Client: My target is NADH-quinone oxidoreductase subunit F from Bacteroidales, possibly just one domain of it. Its sequence is: METKIKDITGAEITVTDLKEAVRQCRECLASPYLMPSGHTVGENHAYMLRQLLALQRRKREHGGQRP

The starting design is a 94-residue minibinder: PGEGEPYSREAKERLARELRHLAKFLKSVGISPDVVAAANKAVSFVKSEPLTRRLINELYRALRRIKRNKGDLSRADKVALDALVQILEGAKKQ

Predicted complex (target, then binder):
């Protein structure tokens, strides 16, 4: 089962290393650089981090429940 | 500053750090290895050479070539390249 999130523009991203994704996503939160969408790189990572943390919580609680 | 004049040490270190964290994030979320490799190569150049407008422009052009030449990039891969480009553009204005 693939673990998927979306960035703030709706692009689908497959998470291959959830722990590392969370760690590095946090390091990008303060980035002020503007994307073409008008969102900052930091805002995009904040949007993605919410989903990553929800995935991390779900895996802890349910052992990676399969739909 | 002119194309060959070095940016401050602080600007250089900030750019290297932001690119490194983004590259590691991109790898952890399955972005194309070619894109991740380009990000890591950019980190290496920023760390090992004087940071100048010339260097930033060279890195920018390398990223654009990947986007243009690689026909199988996903939407996520293209967004990742755009983020790398925007970090370089922001650094150039320092």
């Amino acid at each position: 089962m693939e673990t998927k999130i979306k960035d703030i523009t709706g692009a689908e991203i497959t998470v291959t290393d959830l722990k590392e994704a969370v760690r590095q996503c946090r390091e990008c939160l303060a980035s002020p650089y503007l994307m073409p969408s008008g969102h900052t790189v930091g805002e995009n990572h904040a949007y993605m981090l919410r989903q990553l943390l929800a995935l991390q919580r779900r895996k802890r609680e349910h052992g990676g429940q399969r739909p | 500053p002119g194309e060959g004049e070095p940016y401050s040490r602080e600007a250089k270190e900030r750019l290297a750090r932001e690119l490194r964290h983004l590259a590691k994030f991109l790898k952890s979320v399955g972005i194309s290895p070619d894109v991740v490799a380009a990000a890591n190569k950019a980190v290496s150049f920023v760390k090992s050479e004087p940071l100048t407008r010339r260097l930033i422009n060279e890195l920018y052009r390398a990223l654009r070539r990947i986007k243009r030449n690689k026909g199988d990039l996903s939407r996520a891969d293209k967004v990742a390249l755009d983020a790398l480009v925007q970090i370089l553009e922001g650094a150039k204005k320092q």

Where does it sit on the target?

Consultant: The site spans the target's strands and loops from Asp7 to Asp17, a helical face including Ala21, Gln24, His45 and Met48, and a loop carrying Tyr33 to Pro36. The binder meets it with helices 1 and 4. All structures and binding effects discussed here are computed predictions, not experimental findings.

Client: Let's call the best design so far the reference, and mutate it each time. What about serine 28 to aspartate with glycine 90 to leucine?

Consultant: That is a large predicted loss. In helix 1, Ser28 lies against the target's Glu20 and Ala21, its backbone hydrogen-bonded to Thr16 and Asp17. Gly90, in helix 4, only grazes target Tyr33. The mutant cannot be placed reliably. Aspartate may be repelled by its acidic neighbours, but either mutation could be responsible.

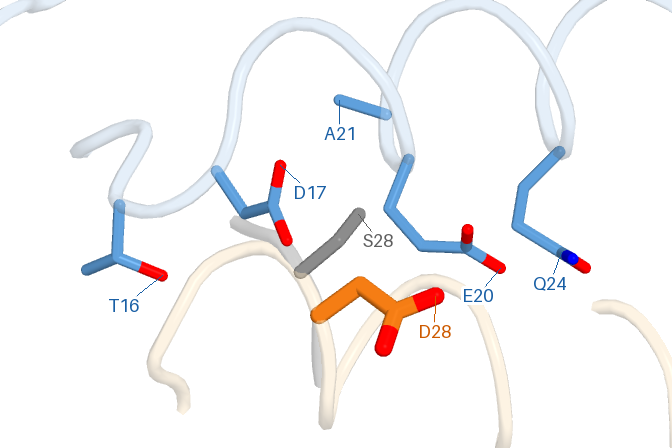
Serine 28 to aspartate, with the old side chain gray, the new one orange, and target residues including Asp17 and Glu20 blue. The close-ups each come from a single predicted structure, whose polar contacts are dashed; only those that persist from model to model count as bonds in the text.

Client: And lysine 27 to arginine?

Consultant: The predicted effect is neutral, so the reference stays. The backbone of Lys27, in helix 1, hydrogen-bonds to target Thr16, which Arg27 hardly touches. Small contact gains and losses elsewhere may balance out.

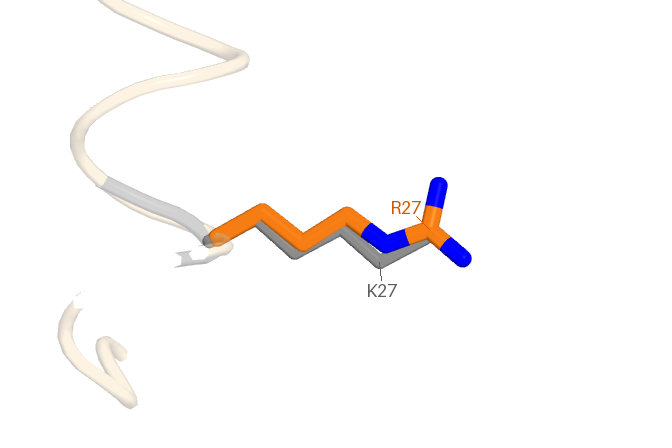
Lysine 27 to arginine, with no target residue near enough to be drawn.

Client: What does serine 28 to isoleucine do?

Consultant: Its predicted effect is strongly negative. Serine's close fit against target Thr16, Asp17 and Ala21 gives way to a complex with no dependable arrangement. Since isoleucine is uncharged, this suggests that bulk alone is a problem here.

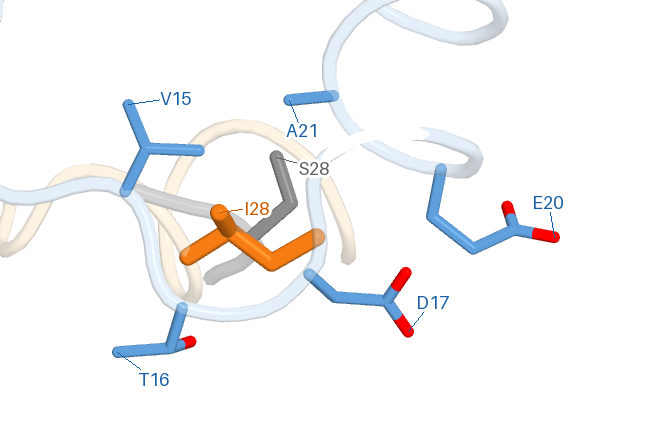
Serine 28 to isoleucine, beside target Thr16, Asp17, Glu20 and Ala21.

Client: How about alanine 83 to glutamate?

Consultant: A large predicted gain makes this design the reference. Ala83, in helix 4, scarcely reaches target Val41. Glu83 rests against the target's Met35 and Val41 and hydrogen-bonds to Asn44 and His45. Its longer chain probably covers the nonpolar pair while delivering a carboxylate to the polar pair.

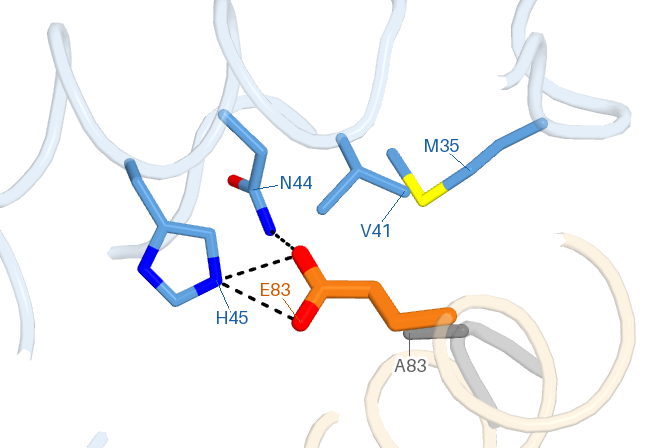
Alanine 83 to glutamate, with target Met35, Val41, Asn44 and His45.

Client: And histidine 21 to arginine with glutamine 86 to aspartate?

Consultant: Together they bring a large predicted loss. His21, in helix 1, hydrogen-bonds to target Gln24 and touches Glu27, while Gln86, in helix 4, lies on target Leu34 and Met35. No trustworthy pose emerges for the mutant, so contacts cannot tell us which mutation hurts.

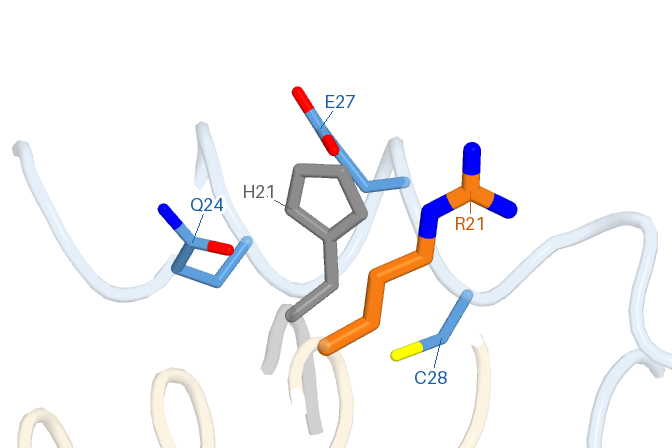
Histidine 21 to arginine, near target Gln24, Glu27 and Cys28.

Client: What happens with valine 29 to phenylalanine?

Consultant: The predicted effect is strongly negative. Val29, in helix 1, touches target Ile13. The ring also reaches the target's Ile5, Val15 and Ala21, and a backbone hydrogen bond to target Thr16 passes from binder Lys27 to Phe29. The extra bulk may shift the helix, so more contact need not mean a better fit.

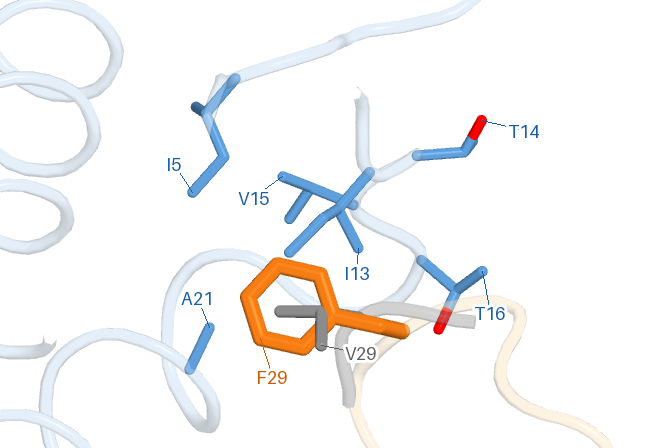
Valine 29 to phenylalanine, among target Ile5, Ile13, Val15 and Ala21.

Client: And glutamine 86 to alanine?

Consultant: This is a predicted gain, and it becomes the reference. Where glutamine lies on target Leu34 and Met35, alanine meets Tyr33 and Met35. Binder Asp82 also picks up target Met35, and binder Glu83 settles against target His45. A smaller side chain may let helix 4 sit closer.

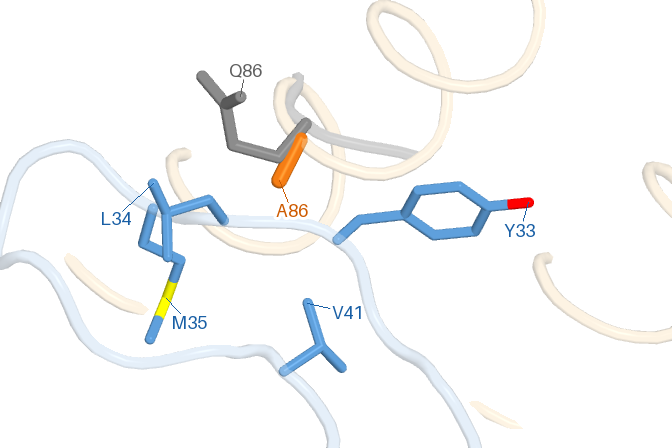
Glutamine 86 to alanine, beside target Tyr33, Leu34 and Met35.

Client: What about glutamate 18 to lysine with glutamate 83 to asparagine?

Consultant: The pair has a negative predicted effect. In helix 1, Glu18 hydrogen-bonds to target Ser31 and touches Tyr33, whereas Lys18 bonds to that tyrosine. Asn83 retains the target's Met35, Val41 and Asn44 but loses His45. A shorter, neutral side chain may serve less well there, though the two mutations are not separated.

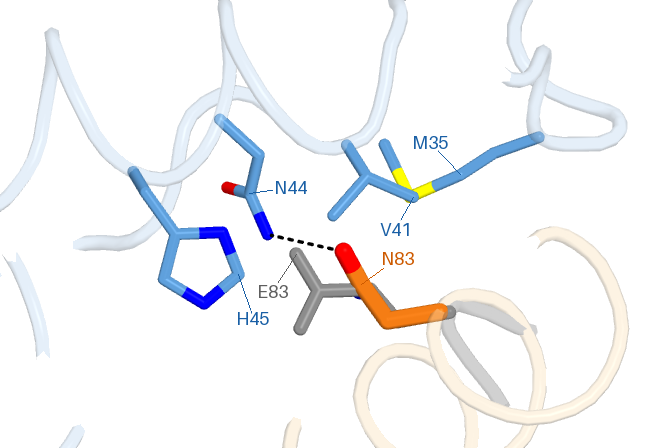
Glutamate 83 to asparagine, with target Met35, Val41, Asn44 and His45.

Client: How does arginine 75 to lysine fare?

Consultant: The prediction is essentially unchanged, and arginine stays. From helix 4, either residue hydrogen-bonds to the backbone of target Thr9 and leans on Ala11, so both long, positive side chains appear able to do the job.

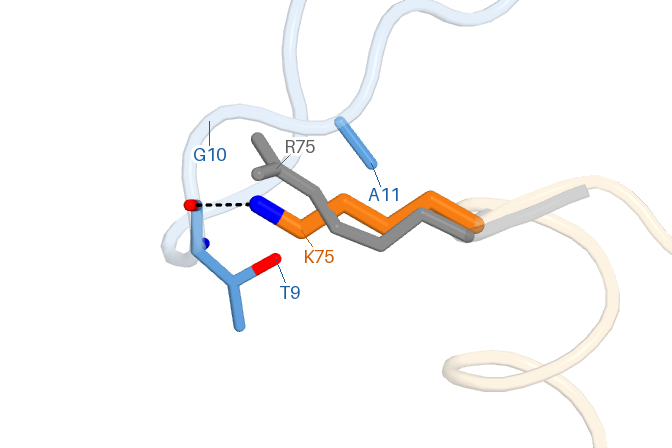
Arginine 75 to lysine, near target Thr9, Gly10 and Ala11.

Client: And alanine 86 to tryptophan?

Consultant: A large predicted loss follows. Tryptophan keeps target Met35 but trades Tyr33 for Pro36. Binder Asp82 loses target Met35 and Pro36, and binder Glu83 also leaves that methionine. The big ring plausibly props helix 4 away from the loop.

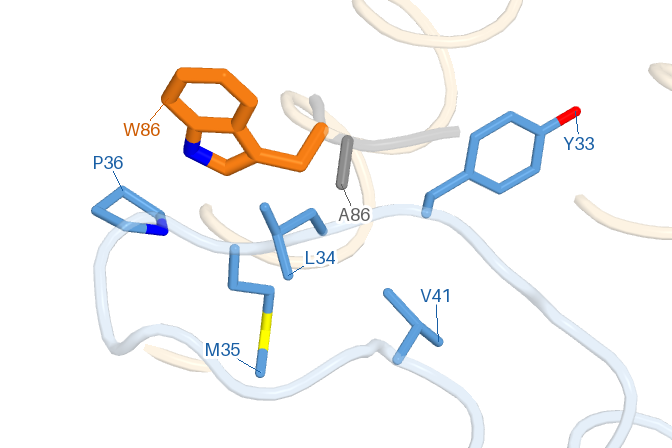
Alanine 86 to tryptophan, beside target Tyr33, Met35 and Pro36.

Client: What about arginine 14 to lysine with serine 28 to alanine?

Consultant: The predicted effect is positive, and both enter the reference. Arg14, in helix 1, has no stable partner, while Lys14 hydrogen-bonds to target Tyr33. Ala28 preserves the backbone bonds to target Thr16 and Asp17 and the fit against Glu20 and Ala21. Binder Glu83 loses its packing against target His45 but keeps the hydrogen bond. The benefit could come from the new bond, alanine's compact, helix-favoring character, or both.

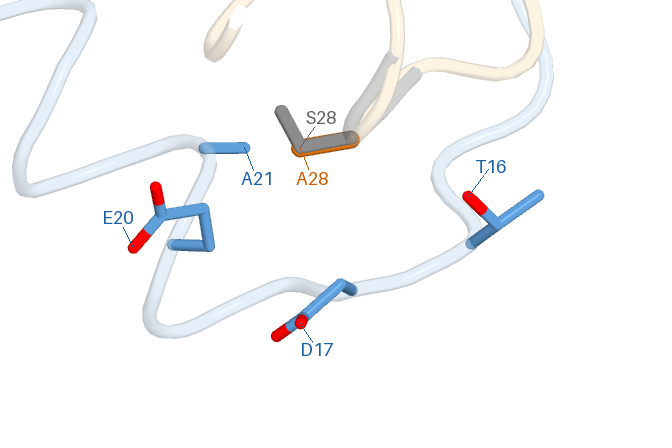
Serine 28 to alanine, with target Thr16, Asp17, Glu20 and Ala21.

Client: And phenylalanine 25 to leucine?

Consultant: That design shows a large predicted loss. From helix 1, Phe25 spans the target's Ala21, Gln24, Cys25, His45 and Met48. Leucine no longer reaches Met48, which binder Val29 touches instead. The broad aromatic ring probably fills this space more completely.

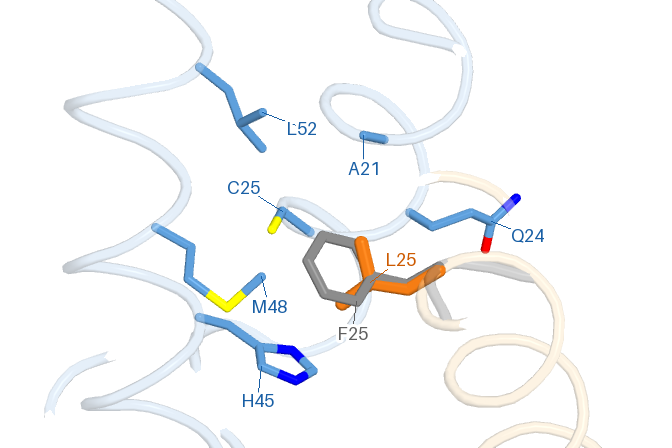
Phenylalanine 25 to leucine, among target Ala21, Cys25, His45 and Met48.

Client: What does valine 29 to histidine do?

Consultant: Its predicted effect is strongly negative. Histidine adds target Thr14, Val15 and Ala21 to valine's Ile13 contact. However, binder Lys14 and His21 lose their hydrogen bonds to the target, and binder Phe25 leaves target Ala21. As with phenylalanine here, a ring seems to disturb helix 1.

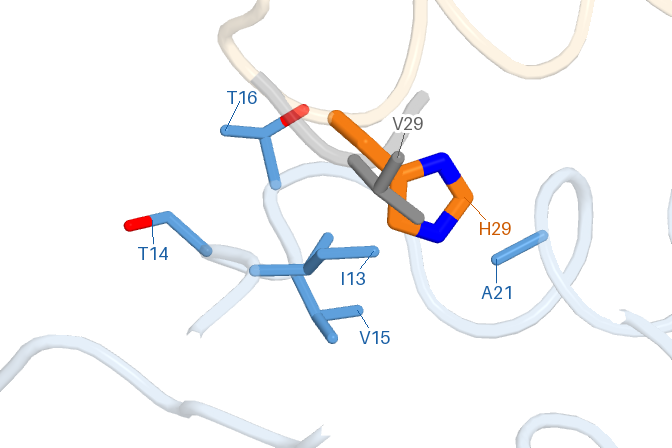
Valine 29 to histidine, near target Ile13, Thr14, Val15 and Ala21.

Client: And arginine 75 to lysine on the current reference?

Consultant: Again the predicted effect is neutral, and arginine is retained. Lysine reproduces both the bond to the target's Thr9 backbone and the contact with Ala11.

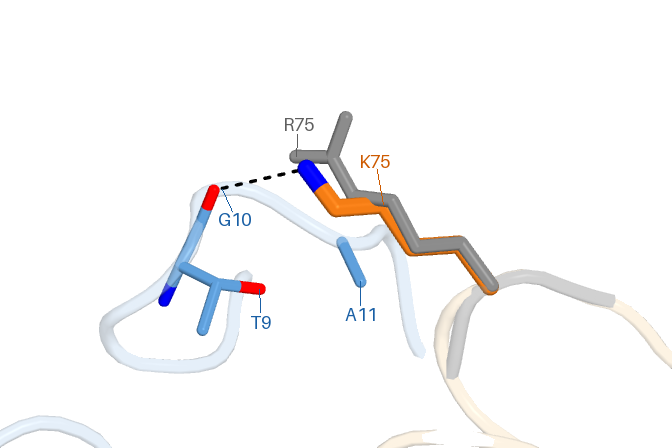
Arginine 75 to lysine, beside target Thr9, Gly10 and Ala11.

Client: How about alanine 28 to glutamate with glutamate 83 to valine?

Consultant: They give a large predicted loss. Glu28 keeps alanine's backbone bonds but puts a negative charge beside target Asp17. Val83 still touches target Met35 and Val41 but cannot hydrogen-bond to Asn44 or His45. Repulsion and missing bonds are both plausible costs, in unknown proportions.

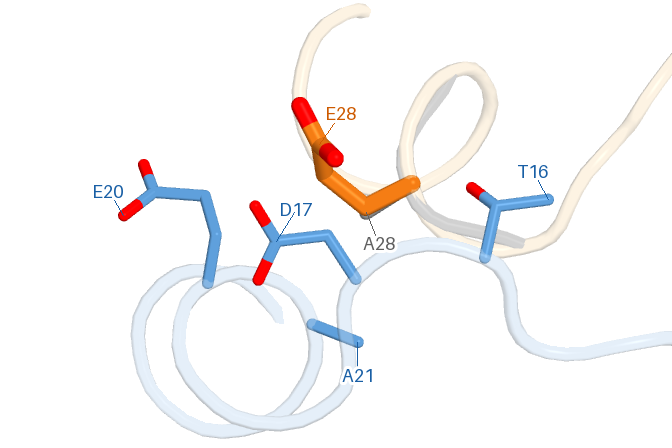
Alanine 28 to glutamate, with target Thr16, Asp17, Glu20 and Ala21.

Client: And histidine 21 to isoleucine with phenylalanine 25 to valine?

Consultant: Here the predicted effect is negative. Ile21 touches target Gln24 and Glu27 without histidine's hydrogen bond, and Val25 gives up target Ala21 and Met48. Binder Glu18 replaces Lys14 in bonding to target Tyr33. An underfilled space at position 25 may contribute, but the contacts do not clearly explain why this pair costs less than leucine alone.

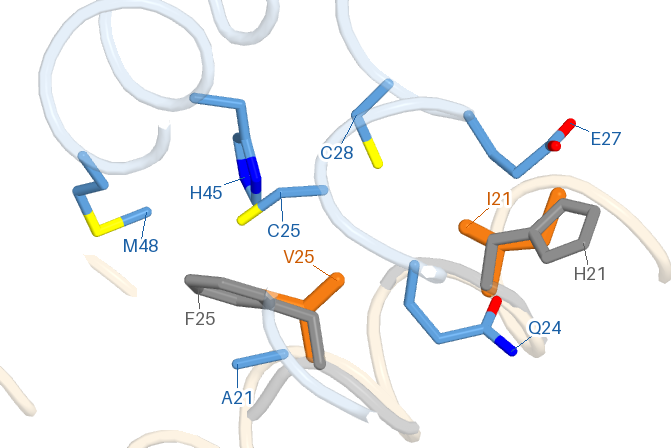
Phenylalanine 25 to valine and histidine 21 to isoleucine, near target Gln24, Glu27, His45 and Met48.

Client: What about valine 29 to isoleucine with glycine 30 to glutamate?

Consultant: There is no appreciable predicted change, so neither is kept. Ile29 adds target Val15 to Ile13. In the binder's loop, Gly30 only brushes target Thr14 and Thr16, while Glu30 lies against Thr14 with a backbone-to-backbone bond. Binder Phe25 loses target Gln24, which may offset these additions.

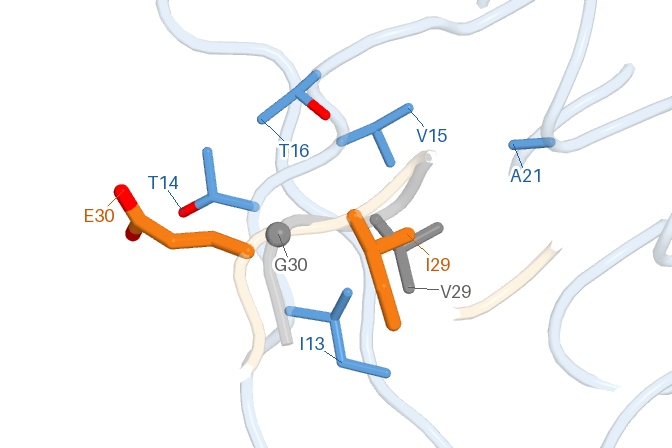
Valine 29 to isoleucine and glycine 30 to glutamate, beside target Ile13, Thr14 and Val15.

Client: And valine 79 to threonine?

Consultant: That is a predicted loss. Val79, in helix 4, rests on target Asp7, and threonine keeps that contact while adding a hydrogen bond. The bond may not repay the cost of taking a hydroxyl out of water.

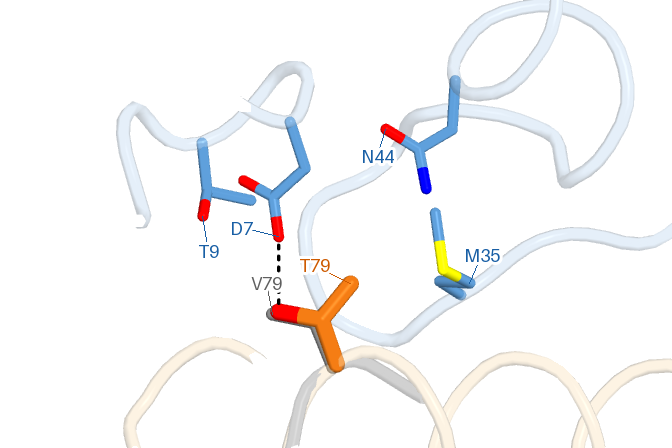
Valine 79 to threonine, near target Asp7, Thr9, Met35 and Asn44.

Client: Which design ranks highest overall?

Consultant: The one combining alanine 83 to glutamate, glutamine 86 to alanine, arginine 14 to lysine and serine 28 to alanine. It shows a large predicted gain over the start, with a confidently modelled interface. Its sequence is: PGEGEPYSREAKEKLARELRHLAKFLKAVGISPDVVAAANKAVSFVKSEPLTRRLINELYRALRRIKRNKGDLSRADKVALDELVAILEGAKKQ

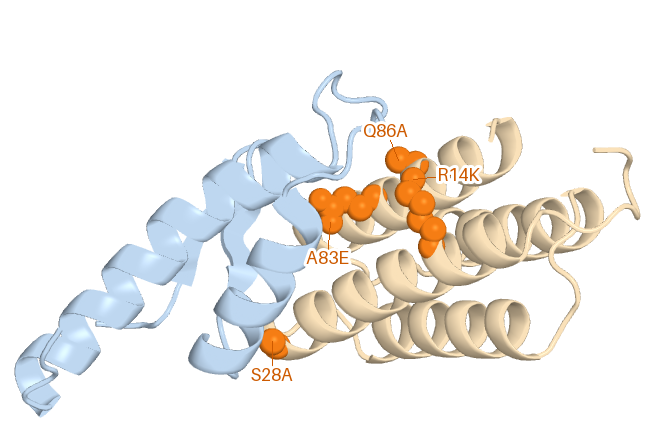
The whole final complex, with the target pale blue, the binder pale orange and side chains that differ from the start as orange spheres.

Client: So what does this target want from a binder?

Consultant: On binder helix 1, the predictions favor aromatic Phe25 reaching target Met48, and a small residue such as alanine at 28, whose backbone bonds to target Thr16 and Asp17. Position 29 suits a modest aliphatic side chain against target Ile13. Binder His21 and Lys14 supply hydrogen bonds to target Gln24 and Tyr33, though neither is tested alone.

On helix 4, they favor Glu83 bonding to target Asn44 and His45, small Ala86 against the target's Tyr33 and Met35, nonpolar Val79, and either arginine or lysine at 75.

They disfavor rings at binder positions 29 and 86, bulk at 28, a smaller side chain at 25 and threonine at 79. Acidic residues at 28 and replacements for Glu83 also look risky, although that evidence comes partly from paired mutations. Extra contacts tend not to help when they displace the ones already holding the two helices against the target.